Design review of a minibinder against a Telluria group transcriptional regulator

An arginine projects from a helix near the middle of the site, with further basic residues around it and a proline-bearing loop to one side. This surface belongs to a transcriptional regulator from the Telluria group, and the binder is a 63-residue miniprotein that meets it with two helices. All structures and binding effects described here are computed, and none is measured.

Target sequence: MPDARNYFCSIEVALDCISGKWKPAIVYRLKGGALRFTELHRQVPQASRKVLTEQLRQLEADGLVVRIALDDEVPRGVCYDLTAVAQGLLPALRLLHDWGIAHAQRQHLHLRLLDERADNEDAP

Starting binder: MTPKEKKLEDLLDLYIDYLYEYLYGAESIYKDDPEEARREKEETKEYLDEVIEAIEEFLRENQ

The binder's first helix runs past the target's F37, T38, K50 and that arginine, R57, while its second helix lies against the loop containing P75 and R76. Each round alters the parent, the best design so far, and is compared with it. Changes are always in the binder.

Round 1. D13->P replaces an aspartate in the first helix that hydrogen-bonds to the target's T38, and Y24->H replaces a tyrosine lying against the target's K50. The pair is predicted to be very harmful. No reliable bound arrangement emerges. Proline lacks the backbone NH that a helix needs and may distort this one, although the loss of the tyrosine could also contribute.

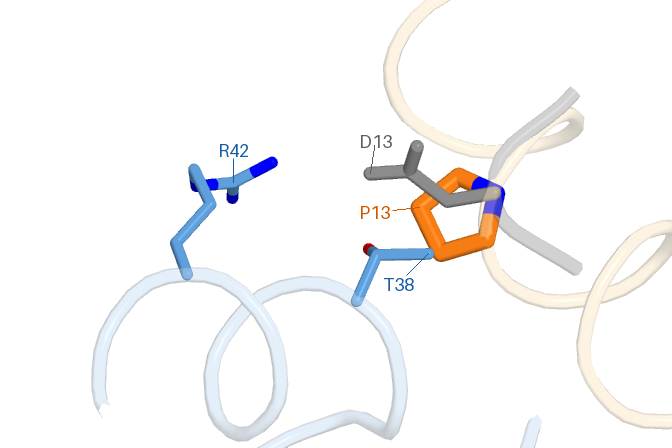
D13->P, overlaid on the parent's pose near T38 and R42, with the old side chain gray, the new one orange and target residues blue. The close-ups each come from a single predicted structure, whose polar contacts are dashed; the text goes by what most predictions agree on, which may be fewer bonds.

Round 2. Y20->Q removes a ring resting on the target's R49 and K50, while E40->D shortens a second-helix acid paired with the target's R57. Together they are predicted to be harmless, and the parent stays. Q20 still touches R49 and D40 keeps the salt bridge. Contacts elsewhere are both gained and lost, perhaps canceling out.

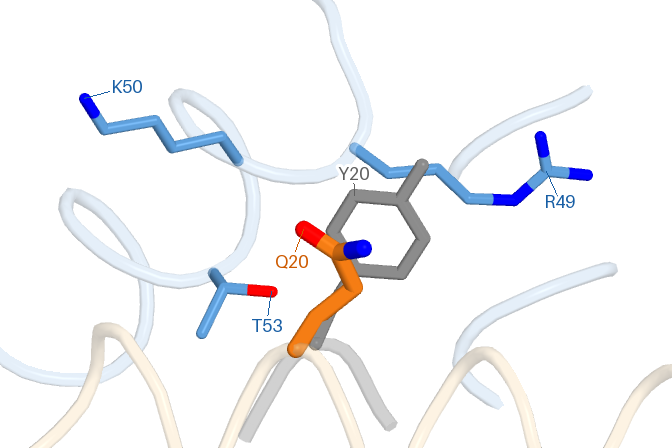
Y20->Q beside the target's R49, K50 and T53.

Round 3. E21->K and E40->K reverse the charges of the binder glutamates that form salt bridges with the target's R57. The result is computed to be strongly unfavorable. The binder no longer has a dependable placement, probably because lysines are repelled by the arginine that the acids attracted. The share due to each change is unknown.

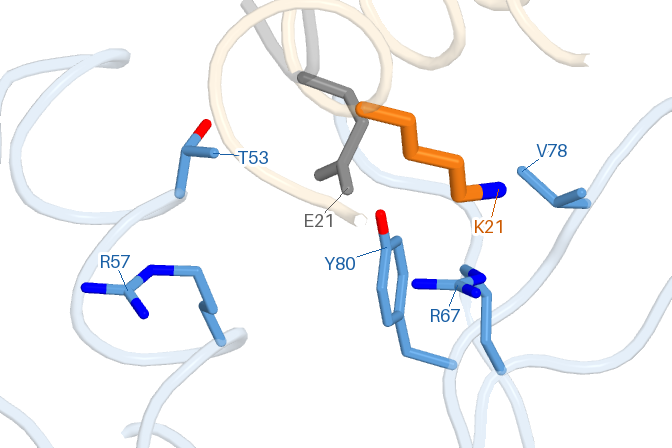
E21->K with the target's T53, R57, R67, V78 and Y80.

Round 4. K7->L replaces a lysine that only grazes the target's V74, and I29->A trims an isoleucine nestled against the target's R57, Q58 and A61. This combination is predicted to be very harmful, and no convincing complex forms. Losing the isoleucine's nonpolar bulk is the likelier cause, given its more extensive contact, but neither change is tried alone.

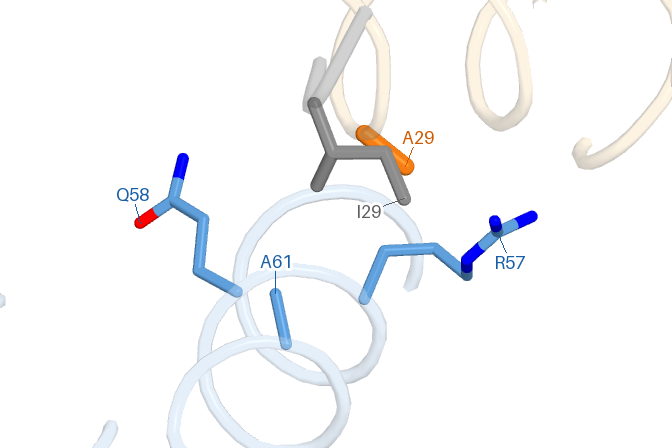
I29->A, overlaid on the parent's pose near the target's R57, Q58 and A61.

Round 5. I16->V shortens a side chain that sits on the target's F37 and T38, and E36->A removes a second-helix acid with no lasting target contact. The variant is computed to be unfavorable. V16 only brushes F37 and R49, suggesting that valine is too short to cover this patch. An indirect effect of A36 remains possible.

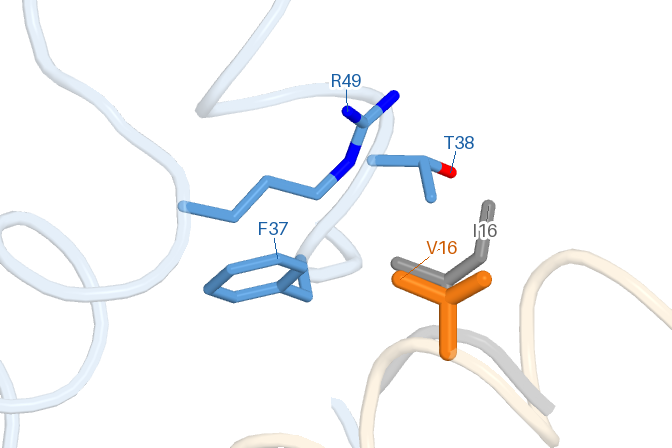
I16->V near the target's F37, T38 and R49.

Round 6. Y18->H changes a first-helix tyrosine that hydrogen-bonds to the backbone of the target's R76 and leans on V78. On its own, it is predicted to be helpful, and H18 enters the parent. Histidine keeps both interactions and also lies against G77. The binder's D17 trades its hydrogen bond to Y80 for bonds to T38, displacing D13 from that role, and Y20 reaches F37. The smaller polar ring may let the whole helix sit more comfortably.

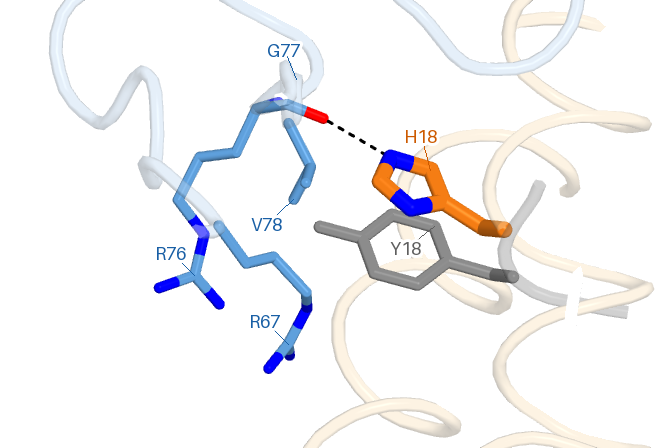
Y18->H with the target's R67, R76, G77 and V78.

Round 7. E46->N neutralizes a second-helix glutamate at the very edge of the target's R76. The change is predicted to be harmless but brings no gain, so it is not kept. Asparagine is equally distant, which suggests that this peripheral charge contributes little in the current parent.

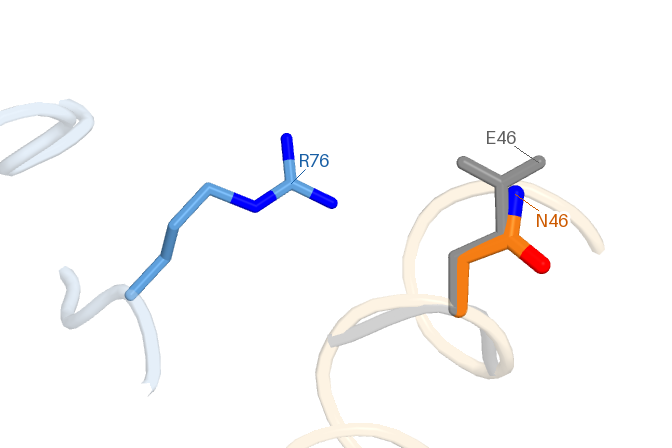
E46->N near the target's R76.

Round 8. L14->R replaces a leucine resting on the target's P75. E50->A removes an acid that pairs with the target's R76 and hydrogen-bonds to its backbone. The outcome is computed to be strongly unfavorable. R14 gains a salt bridge to E73 and a hydrogen bond to the P75 backbone, but comes close to the positive R36, while A50 scarcely reaches P75. The new polar contacts apparently cannot offset that repulsion and the lost hold on the loop.

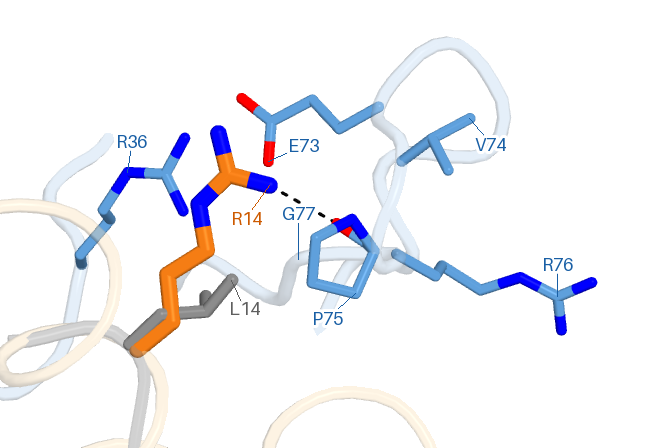
L14->R with the target's R36 and the stretch from E73 to G77.

Round 9. Y30->F takes the hydroxyl off a binder loop residue that skims the target's R57, and E50->D shortens the acid bound to the target's R76. The pair is predicted to be harmless, leaving the parent in place. F30 makes no steady contact. D50 keeps the salt bridge without the backbone hydrogen bond, and the binder's Y47 loses its bond to D71. Charge seems to matter more than reach at position 50.

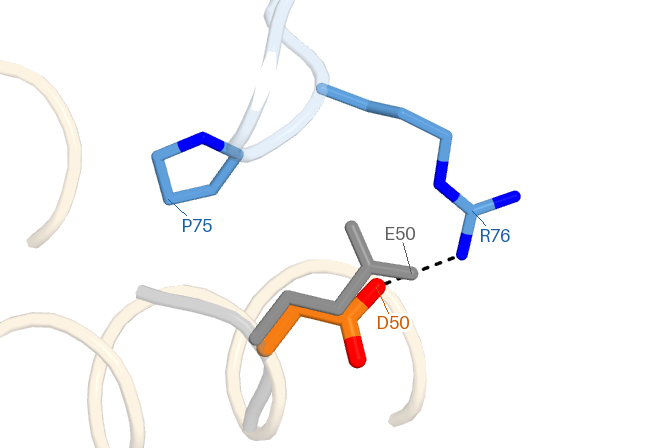
E50->D beside the target's P75 and R76.

Round 10. Y24->E puts an acid in place of the ring lying along the target's K50. This single change is predicted to be very harmful. E24 touches K50 and T53 but also approaches the target's E54, and the binder's S28 loses contact with that residue. Repulsion between the acids, along with the missing aromatic surface, probably explains why a nearby lysine is not enough to make glutamate suitable.

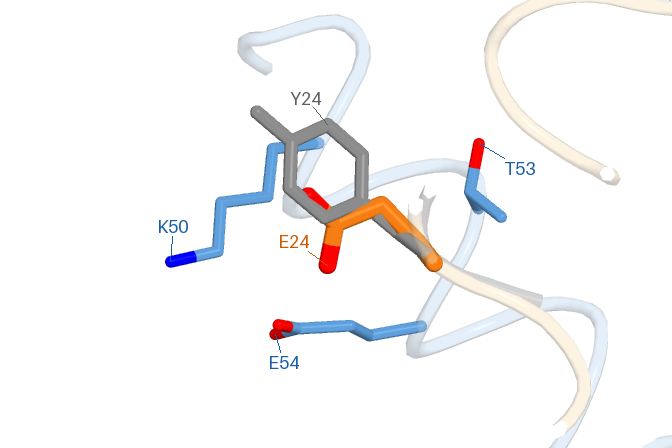
Y24->E with the target's K50, T53 and E54.

Round 11. E21->N neutralizes an acid that, in this parent, pairs with the target's R57 and R67 and hydrogen-bonds to Y80. Y47->D removes a ring that covers the target's R76 and V78 and hydrogen-bonds to D71. Together they are computed to be unfavorable. N21 makes only a hydrogen bond to R57, and although D47 pairs with R76, the binder's H18 slips off G77 and V78. Weaker charge pairing and looser packing could both be responsible.

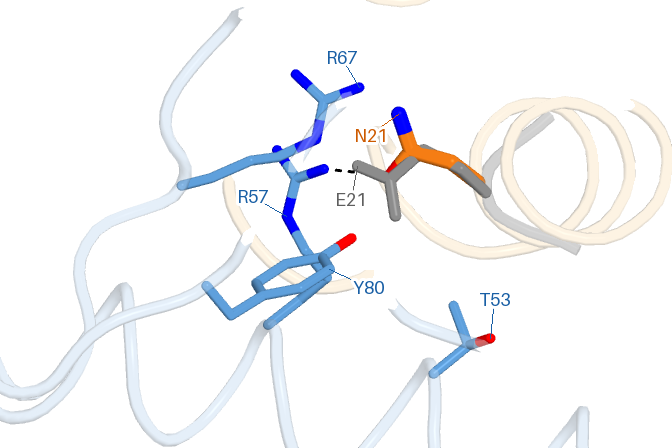
E21->N with the target's T53, R57, R67 and Y80.

Round 12. D17->S changes an aspartate that touches the target's F37 and hydrogen-bonds to both the side chain and backbone of T38. E50->R reverses the charge facing the target's R76. The variant is predicted to be harmful. S17 retains only the F37 contact, R50 hardly meets P75, and H18 again leaves G77 and V78. Each change removes a polar anchor, so either could account for the decline.

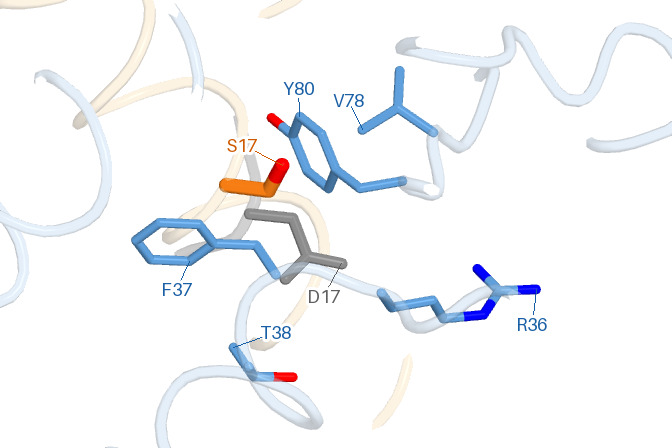
D17->S with the target's R36, F37, T38, V78 and Y80.

Round 13. Near the end of the first helix, A26->P replaces an alanine just within reach of the target's R57, and S28->A removes a hydroxyl from a residue against the target's E54. The pair is computed to be favorable, and both changes are carried forward. P26 has no steady contact, A28 stays on E54, and the binder's I29 adds contact with E60. The helix end may be better shaped, though the contacts do not show which change helps.

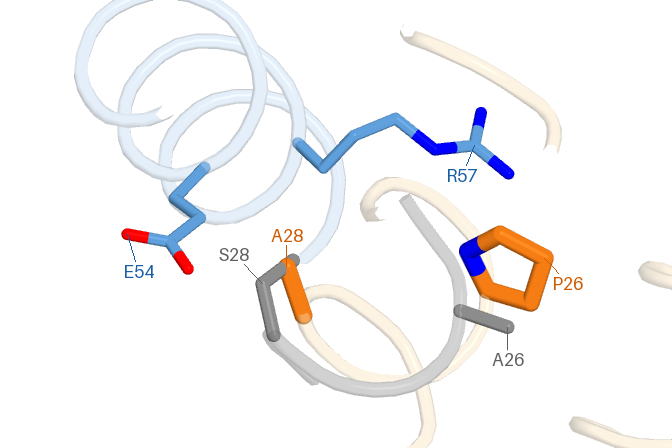
S28->A and A26->P near the target's E54 and R57.

Round 14. V51->A shrinks a second-helix residue that rests on the target's P75. It is predicted to be harmless, and the parent is retained. A51 only grazes the proline, and the binder's E50 loses its hydrogen bond to the R76 backbone. Other binder residues around P75 probably provide enough cover.

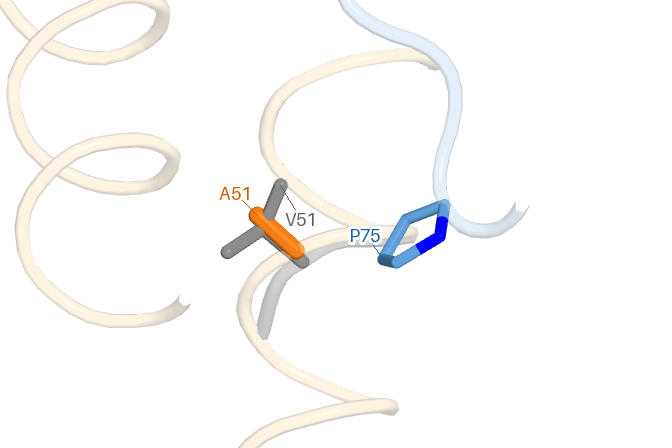
V51->A beside the target's P75.

Round 15. Y47->E replaces the tyrosine contacting the target's D71, R76 and V78, while V51->T makes the residue on the target's P75 more polar. The predicted effect is very harmful. E47 finds a salt bridge with R67, but T51 scarcely touches P75 and H18 loses G77 and V78. Since alanine is tolerated at 51, and round 11 shows the same H18 slippage, suspicion falls mainly on the missing ring, although threonine is not tested alone.

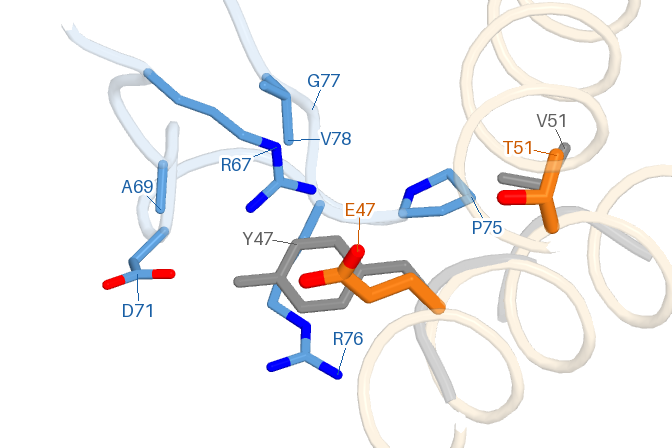
Y47->E and V51->T with the target's R67, A69, D71 and P75 to V78.

Round 16. V51->A again trims the valine on the target's P75, now alongside E53->K, a charge reversal at a second-helix position with no stable target contact. The computed effect is neutral, and neither is adopted. A51 again brushes P75, and K53 makes no lasting contact, which plausibly explains why its charge matters little.

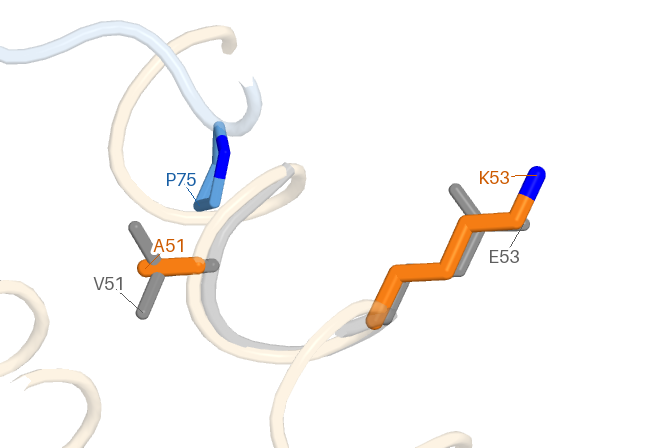
V51->A and E53->K, with the target's P75 drawn.

Round 17. E21->D shortens the acid engaging the target's R57, R67 and Y80, and V51->A reduces the side chain on the target's P75. This pairing is predicted to be helpful and becomes the parent. D21 keeps its salt bridges to both arginines without the Y80 bond, and A51 stays marginal. The binder's E46 now pairs with R76, while E40 gives up R67. Because V51->A alone is neutral, the gain points to aspartate, whose shorter chain may hold the charge in place with less flexibility.

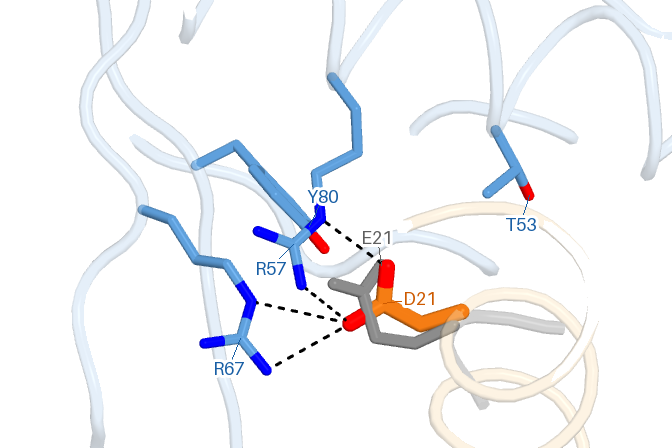
E21->D with the target's T53, R57, R67 and Y80.

Round 18. D21->E lengthens the acid between the target's R57 and R67, and A28->S restores the hydroxyl beside the target's E54. The combination is computed to be strongly unfavorable. E21 keeps the salt bridges and regains Y80, S28 still touches E54, and Y47 recovers its bond to D71, so the contacts do not explain the drop. It is consistent with rounds 13 and 17, but the cost cannot be cleanly divided between the changes.

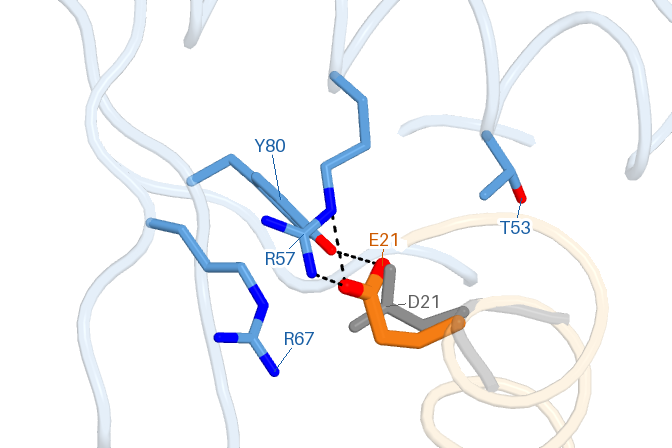
D21->E with the target's T53, R57, R67 and Y80.

The best design is the one from round 17, carrying Y18->H, E21->D, A26->P, S28->A and V51->A. It is predicted to be far better than the start, with a confidently modelled interface.

Final binder: MTPKEKKLEDLLDLYIDHLYDYLYGPEAIYKDDPEEARREKEETKEYLDEAIEAIEEFLRENQ

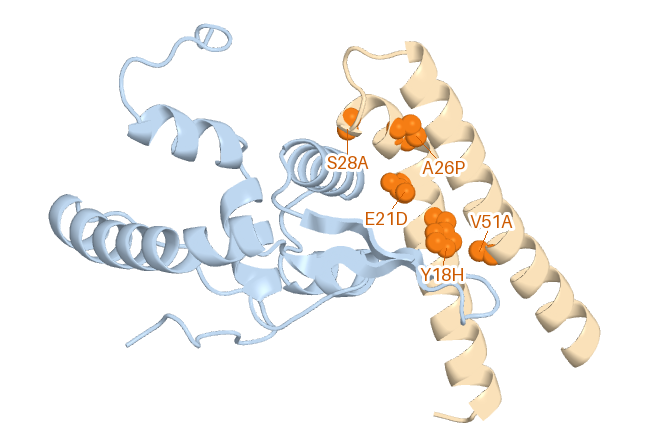
The final complex, with the target pale blue, the binder pale orange and side chains that differ from the start as orange spheres.

Against this target, the predictions favor acids placed precisely opposite its arginines: aspartate at binder position 21 for R57 and R67, and either acid at 40 for R57 and at 50 for R76. They also favor the small polar ring of H18 against the target's R76 to V78, and the aromatic Y24 along K50. Evidence from paired changes supports keeping D17 for hydrogen bonds to T38, Y47 over R76 and V78, and nonpolar bulk at L14 on P75, I16 near T38 and I29 near A61. P26 and A28 are favored as a pair. Binder positions 20, 30, 46, 51 and 53 appear tolerant of the substitutions kept neutral here, namely glutamine, phenylalanine, asparagine, alanine and lysine respectively.

The predictions argue against positive charges facing the target's arginines, an acid beside its E54, and probably proline in the middle of the first helix. They also discourage trading a well-packed ring or leucine for a charged side chain, even one that gains a salt bridge.